Designing a minibinder for a DUF3168 domain-containing protein

An arginine projects from a helix beside an exposed strand on the target, a DUF3168 domain-containing protein from Alphaproteobacteria. A 71-residue minibinder is modelled against this site. All structures and binding outcomes here are computed predictions, and none comes from an experiment.

The target sequence is: MTLAASWELQKAIHASLVGNASLSSLVSGRVFDRPPQDAAFPFVTLGDTEVEPDGAGSDGAAIHRLALSVWSRARGRREVKEIMSAIDEALQDVSLALTGHVLVNLQLERASVSYASDAEALRGRLVFRAYTEPTS

The starting binder is: NLSDSALARLGYESITDYLPDGDAVLTLRRKGGPEAVRVRRSEAEFDPIFDEDEAFDEIIRALMRRLAAQQ

Predicted complex (target, then binder):
Amino acid sequence: MTLAASWELQKAIHASLVGNASLSSLVSGRVFDRPPQDAAFPFVTLGDTEVEPDGAGSDGAAIHRLALSVWSRARGRREVKEIMSAIDEALQDVSLALTGHVLVNLQLERASVSYASDAEALRGRLVFRAYTEPTS
Amino acid sequence: NLSDSALARLGYESITDYLPDGDAVLTLRRKGGPEAVRVRRSEAEFDPIFDEDEAFDEIIRALMRRLAAQQ
């Protein structure tokens, strides 16, 4: 059940980001689970999702942490920060239909910018915390 | 005009962590080195109204001086 909630959440997040007009215009629709090797910049990747049962909640409740990365080769930090803001706005009041689950809460927990030398690109990293409960 | 790519070529790593209250923590270290220096944006005495990119160079150069002074 916990893994099923995590997968449903990841699918729903991906669909919401791809469907968001503001974000799609900034990255030309480039939101990947697994980016192609020659992906054009900028782009967004969905990272690992960590999930754990919520011991204080109802049976099947879970806390998820979803990592998202923004990749930019602009000289300054403006592009990566604009895209990070667009992601946060796209997910701030999103209503997601999860098969067998309810998304109770989705909040930005951490945000950072660093330079990834191996990729020769700026990386903006966002971690969202989600709380889900089973529908039954 | 100290860009992130120039900083990396000079042998530094940096990360900016954005905090829930709207502040930020800038961390700088030499690649492979054990030591890091860090500063909160609010403690760096720069005006939060300024464009963060304009303040980035001054803050990073101050941190580089702090790293040099530790050697």

That arginine is the target's R77. At the start, the binder's D4 forms a salt bridge with it, T16 hydrogen-bonds to it and F56 rests against it. The binder's first strand pairs with the target's, T16 and Y18 making backbone hydrogen bonds to V113 and A111. Its first helix covers the target's Y115 and L122, and its E52 pairs with the target's K81. Each variant is built on the running best and compared with it, and changes always refer to the binder.

What does D17->I do, given that this first-strand aspartate only grazes the target's A111 and S112? The variant scores below the starting design and is dropped. It has no reliable predicted pose, and the old contacts are too faint to explain why. Possibly an acid suits the neighbourhood of the target's R110 better than a hydrocarbon does.

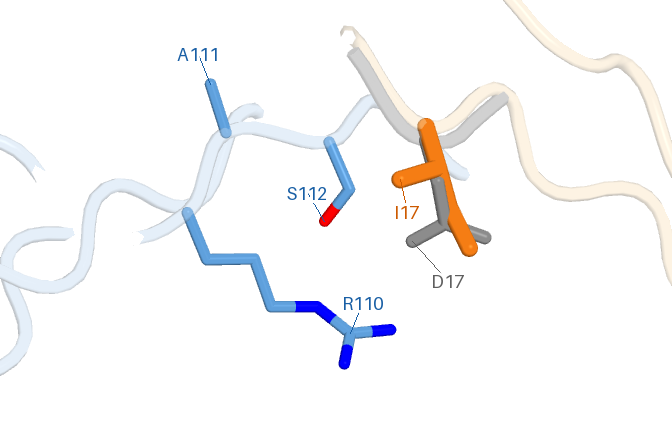
D17->I beside R110, A111 and S112, with the old side chain gray, the new one orange and the target's residues blue. In every panel, a dashed line is a polar contact in that particular model; the text follows the consensus of the predictions, so the two can differ.

In the first helix, S5 lies against the target's Y115, so how does S5->A fare? This change is expected to help, and the variant becomes the running best. Alanine keeps the contact with Y115, while the binder's N1 and S3 now reach the target's R75 and its S14 hydrogen-bonds to R77. Alanine favors helices and has no hydroxyl to satisfy, which probably makes it a better neighbour for an aromatic ring.

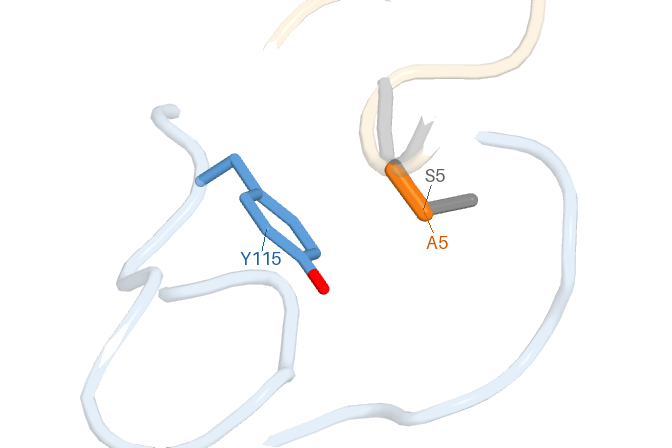
S5->A beside the target's Y115.

F46 sits in a binder loop and makes no lasting contact with the target. What follows from F46->L? The variant is superior by the score and is carried forward. Leucine itself only brushes R77, but the binder's Y18 gains a hydrogen bond to R77, and its E43 and D47 form salt bridges with K81 and R77, respectively. The recently gained contacts of N1, S3 and S14 disappear. Leucine's shape may let the loop settle with its acids facing the target's positive helix.

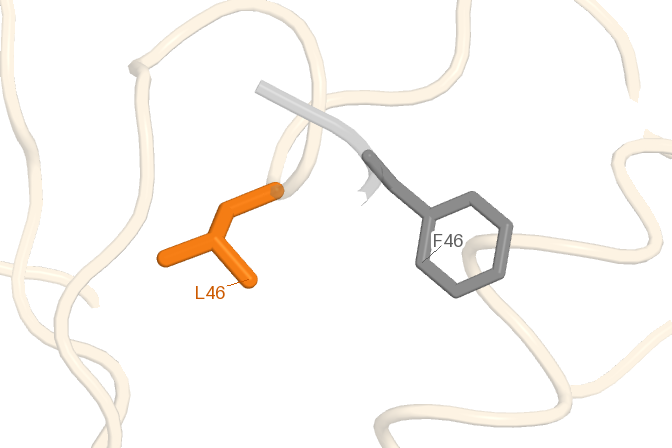
F46->L, with the old binder laid onto the new pose and no target residue near enough to draw.

What about M64->I, at a position in the second helix that has no persistent target contact? The variant scores level with the running best and is not kept. Isoleucine also stays clear of the target, so this exchange of hydrophobic side chains appears to matter little.

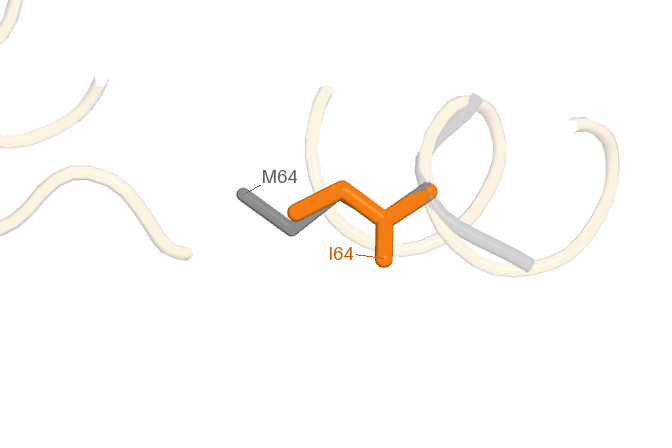
M64->I, with no target residue close enough to show.

The binder's L46 lightly touches the target's R77. How does L46->E compare? It is expected to hurt, so leucine stays. The glutamate finds no stable partner, and the salt bridges from E43 to K81 and from D47 to R77 are lost, although the binder's D53 and F56 pick up contacts with R77. Being near an arginine is evidently not enough for an acid to pay off. Position 46 seems to matter more for how it arranges the loop.

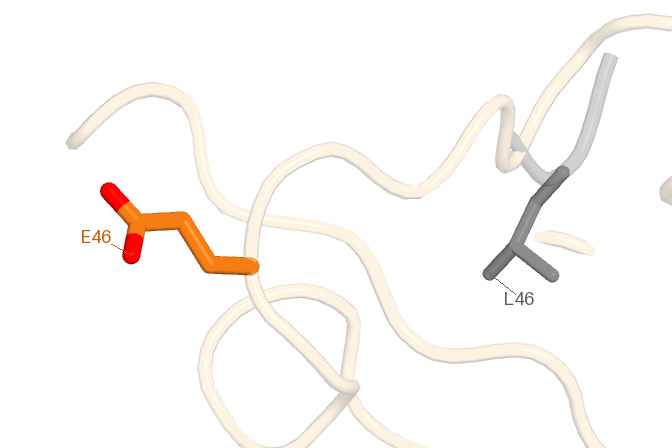
L46->E, with the old binder superimposed on the new pose and no target residue in drawing range.

Further along the loop, D51 forms a salt bridge with the target's R75. What is the effect of D51->P? The score is essentially unchanged, and the running best stands. Proline makes no regular target contact, and the bridge from D47 to R77 goes too. Both ion pairs therefore look dispensable, perhaps because exposed charges are nearly as well satisfied by water.

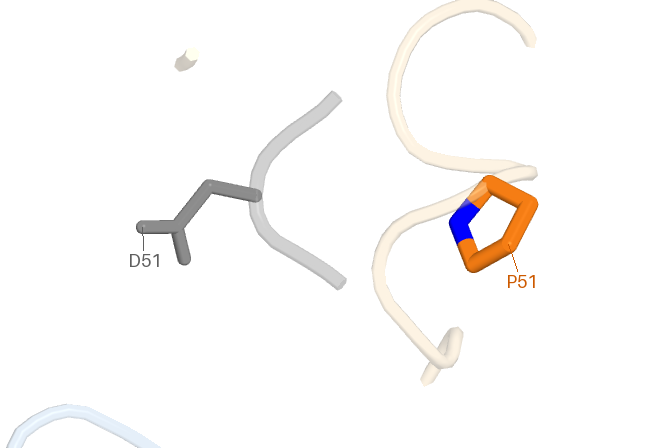
D51->P, with the old binder laid onto the new pose and no target residue near enough to appear.

Now take E43->D/L46->V/D51->K, where E43 pairs with the target's K81, L46 brushes R77 and D51 pairs with R75. Where does this variant land? It scores far below the running best and is discarded. None of the new side chains holds on to the target, and D47 loses its contacts with R77 and K81. Aspartate may be too short to reach K81, valine may reshape the loop, and lysine may be repelled by the target's arginines, but their effects cannot be separated.

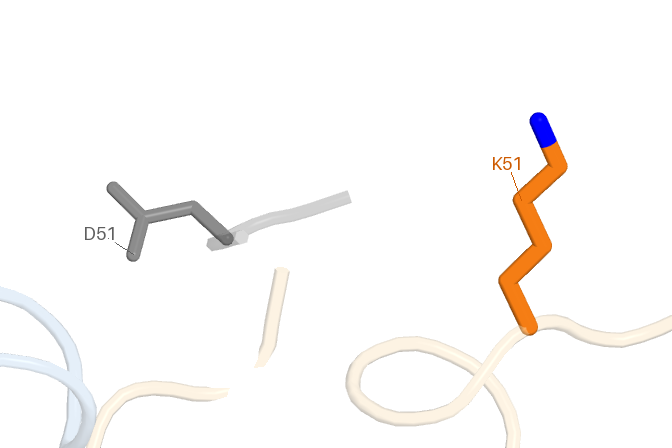
D51->K, with the old binder overlaid on the new pose and no target residue close enough to draw.

In the binder's first strand, S14 skims the target's V113, S114 and Y115, while in the loop P48 has no settled contact and I49 grazes R78. What comes of S14->L/P48->Y/I49->D? The combination is superior by the score and becomes the running best. Y48 lies against the target's G76 and R77, L14 adds a light touch on R77, and D49 stays off the target. T16 now packs against R77 as well, though D47's bridge to it is lost. A tyrosine ring can shelter an arginine's long, flat-ended side chain, which is a plausible source of the gain, but no single change can claim the credit.

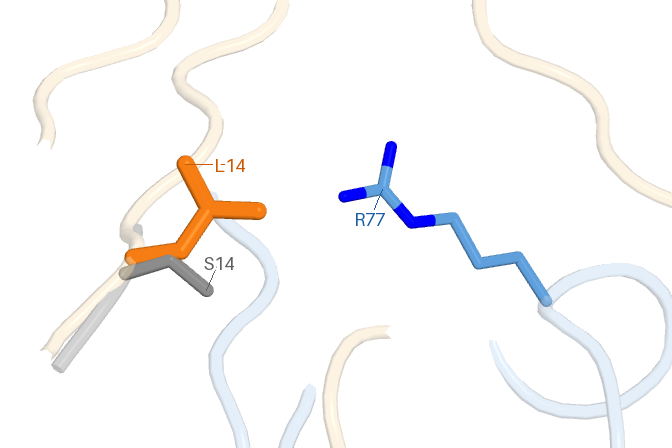
S14->L beside the target's R77.

What happens with I15->T/R41->G/E58->R? I15 lightly touches the target's R110 and S112 through S114, whereas R41 in the third strand and E58 in the second helix have no lasting target contacts. Together the changes are expected to hurt, and they are not kept. T15 still skims the strand, and G41 and R58 remain off the target. D47 regains its bridge to R77, but T16's packing and Y18's hydrogen bond there are lost. Glycine in a strand could loosen the binder's fold, though any of these changes might contribute.

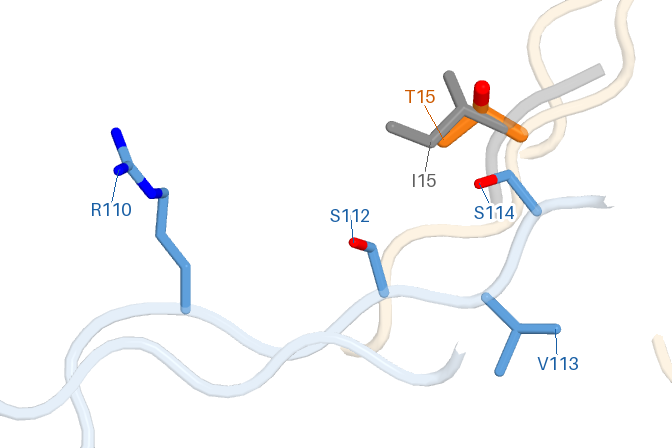
I15->T beside the target's R110, S112, V113 and S114.

Consider I15->L/E43->A/Y48->R, with I15 grazing the target strand, E43 bridging to K81 and Y48 resting on G76 and R77. How does it score? The variant falls below the running best and is set aside. L15 touches much what isoleucine did, but A43 and R48 leave the target. The binder's E52 takes over at K81, while T16 and Y18 lose their hydrogen bonds to R77. Removing an acid and adding an arginine probably both work against a loop facing positive charge, although neither is tested alone.

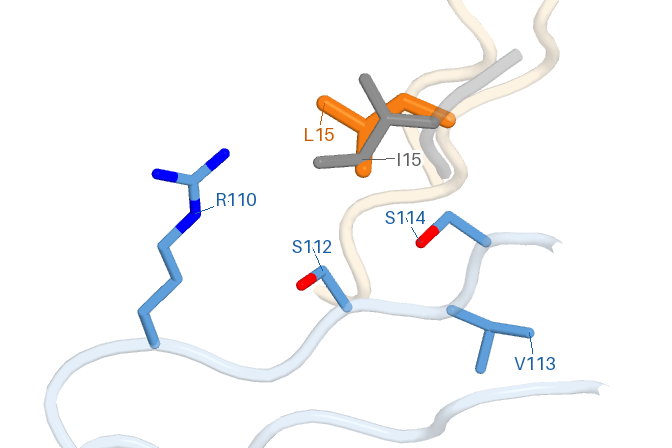
I15->L next to the target's R110, S112, V113 and S114.

The loop residue F50 packs against the target's R75. What does F50->D bring? The variant scores about the same, and phenylalanine is retained. Aspartate only brushes R75 and G76, while D47 gains packing against K81. Either the ring contributes little, or the added negative charge makes up for its loss.

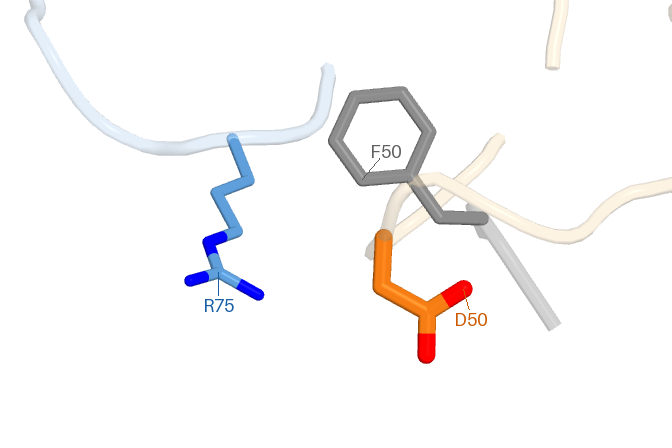
F50->D beside the target's R75.

How does the design respond to A5->S/Y18->E/D47->E? A5 sits on the target's Y115, and D47 now pairs with K81. Y18 hydrogen-bonds to R77, lies against K81, A111 and V113, and joins A111 through its backbone. This variant is far inferior by the score and is dropped. No dependable pose is predicted, so there are no new contacts to read. Losing Y18 is the likeliest cause, since its ring spans the target's helix and strand as glutamate could not, but the accompanying changes may share the blame.

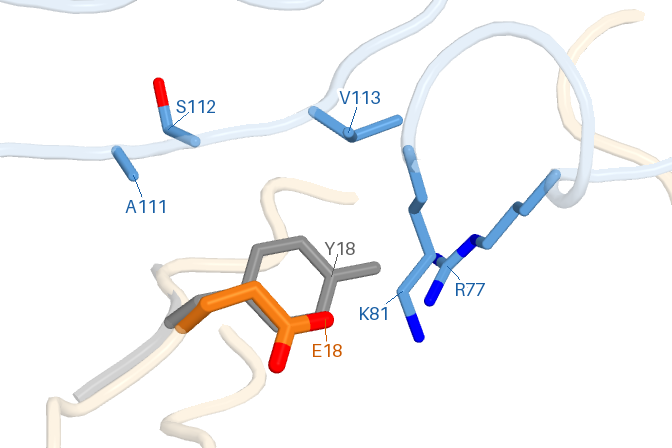
Y18->E, with the variant laid onto the earlier design's pose, beside the target's R77, K81, A111, S112 and V113.

V39, in the binder's third strand, makes no sustained contact with the target. What should be expected of V39->A? It scores below the running best, so valine remains. Alanine does not engage the target either, yet the pose moves. L46 meets the target's M84, E43 loses its bridge to K81, and Y48 leaves G76 and R77. Valine probably supports the fold that holds the loop in place.

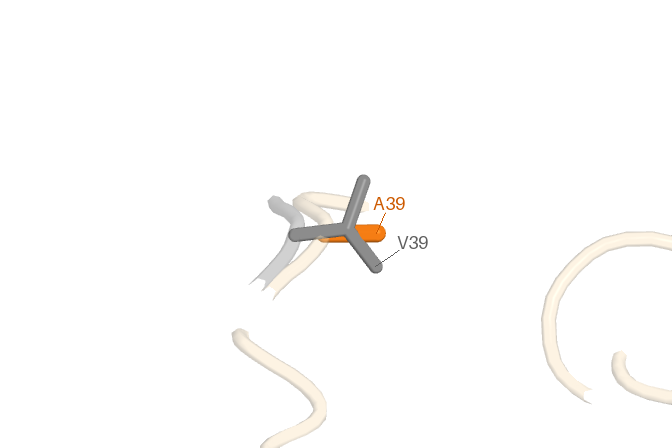
V39->A, with no target residue near enough to show.

What is the result of L14->I/D47->W/Y48->I, when L14 skims the target's R77 and V113 through Y115, D47 pairs with K81, and Y48 covers G76 and R77? The changes are expected to hurt badly and are rejected. I14 keeps most of the light contacts, but W47 and I48 find no footing and the binder shifts. T16's packing on R77, Y18's hydrogen bond to it and D17's salt bridge with the target's R110 all vanish. Hydrophobic bulk seems a poor substitute for the loop's acid and tyrosine, though the loss belongs to the whole set.

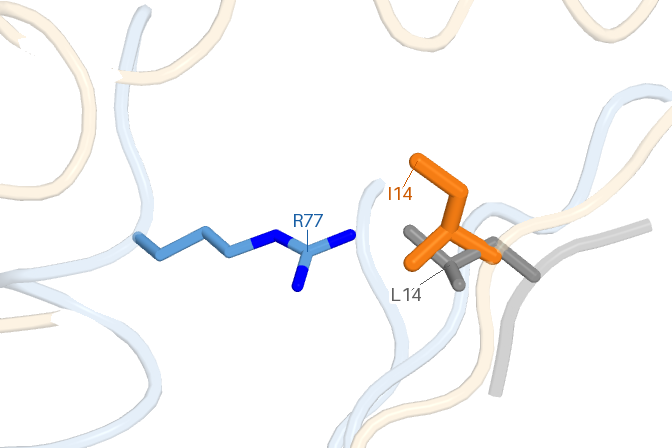
L14->I near the target's R77.

Along the first strand, I15 grazes the target, T16 packs and hydrogen-bonds with R77 while pairing with V113, and D17 bridges to R110. How does I15->H/T16->W/D17->S turn out? It scores far below the running best and goes no further. W16 keeps the backbone bond to V113 and lies against R77 and V113, but makes no hydrogen bond to R77. H15 and S17 only brush the target strand, so the R110 bridge is gone. Y18 loses its hydrogen bond to R77, and Y48 comes away from the target. Tryptophan may crowd the space around R77, although its part is not isolated.

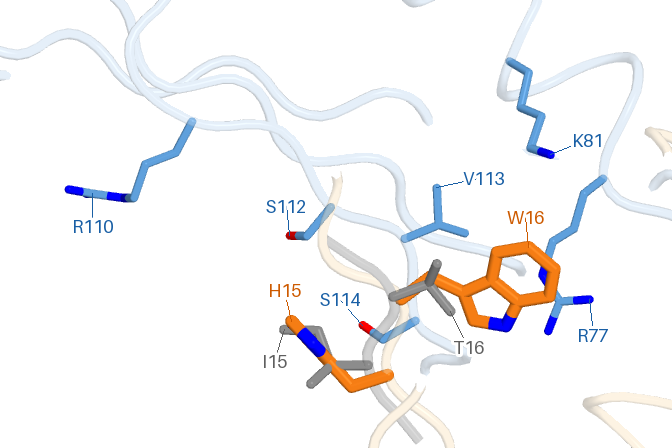
T16->W and I15->H beside the target's R77, K81, R110, S112, V113 and S114.

On the present running best, M64 still has no regular contact with the target, so what does M64->I do here? Again the score hardly moves, and methionine stays. Isoleucine remains off the interface, suggesting that the position accepts either side chain in both backgrounds.

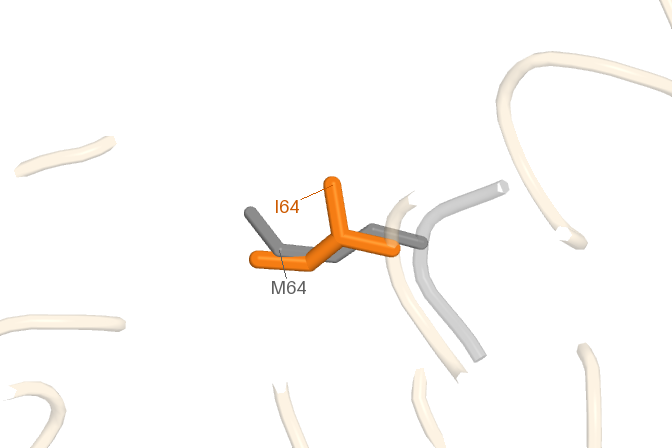
M64->I in the later design, with no target residue within drawing range.

The best design overall carries S5->A/F46->L/S14->L/P48->Y/I49->D. It scores far above the starting binder, and its interface is predicted with confidence.

Its sequence is: NLSDAALARLGYELITDYLPDGDAVLTLRRKGGPEAVRVRRSEAELDYDFDEDEAFDEIIRALMRRLAAQQ

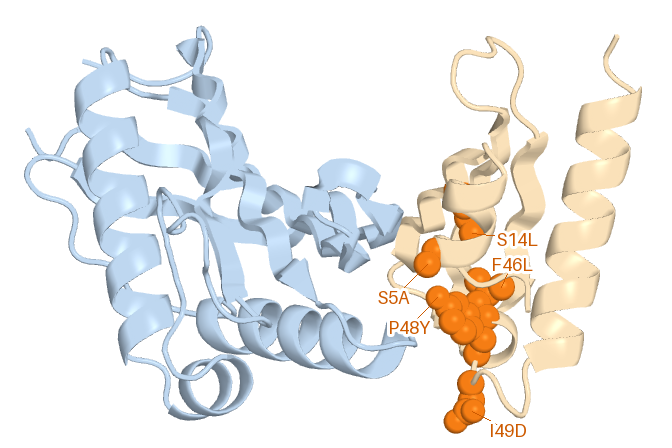
The whole final complex, with the target pale blue, the binder pale orange and the side chains that differ from the start as orange spheres.

The predictions favor a binder that pairs with the target strand at A111 and V113 while surrounding R77 with both polar and packing contacts. On the binder, that means a small hydroxyl-bearing threonine at 16, tyrosines at 18 and 48, and an acid at 4, though the support for these comes from modelled contacts and grouped changes. Small nonpolar side chains at 5 and 8 suit the target's Y115. Acids at 43 and 47 meet K81, and an aspartate at 17 meets R110. Leucine at 46 and valine at 39 appear to work indirectly, by positioning the loop, whereas 50, 51 and 64 tolerate the replacements tried.

The predictions disfavor isoleucine at 17, glutamate at 46 and alanine at 39. Less certainly, they warn against a bulky residue at 16, the loss of either tyrosine, and positive charge in the loop facing the target's R75, R77 and K81.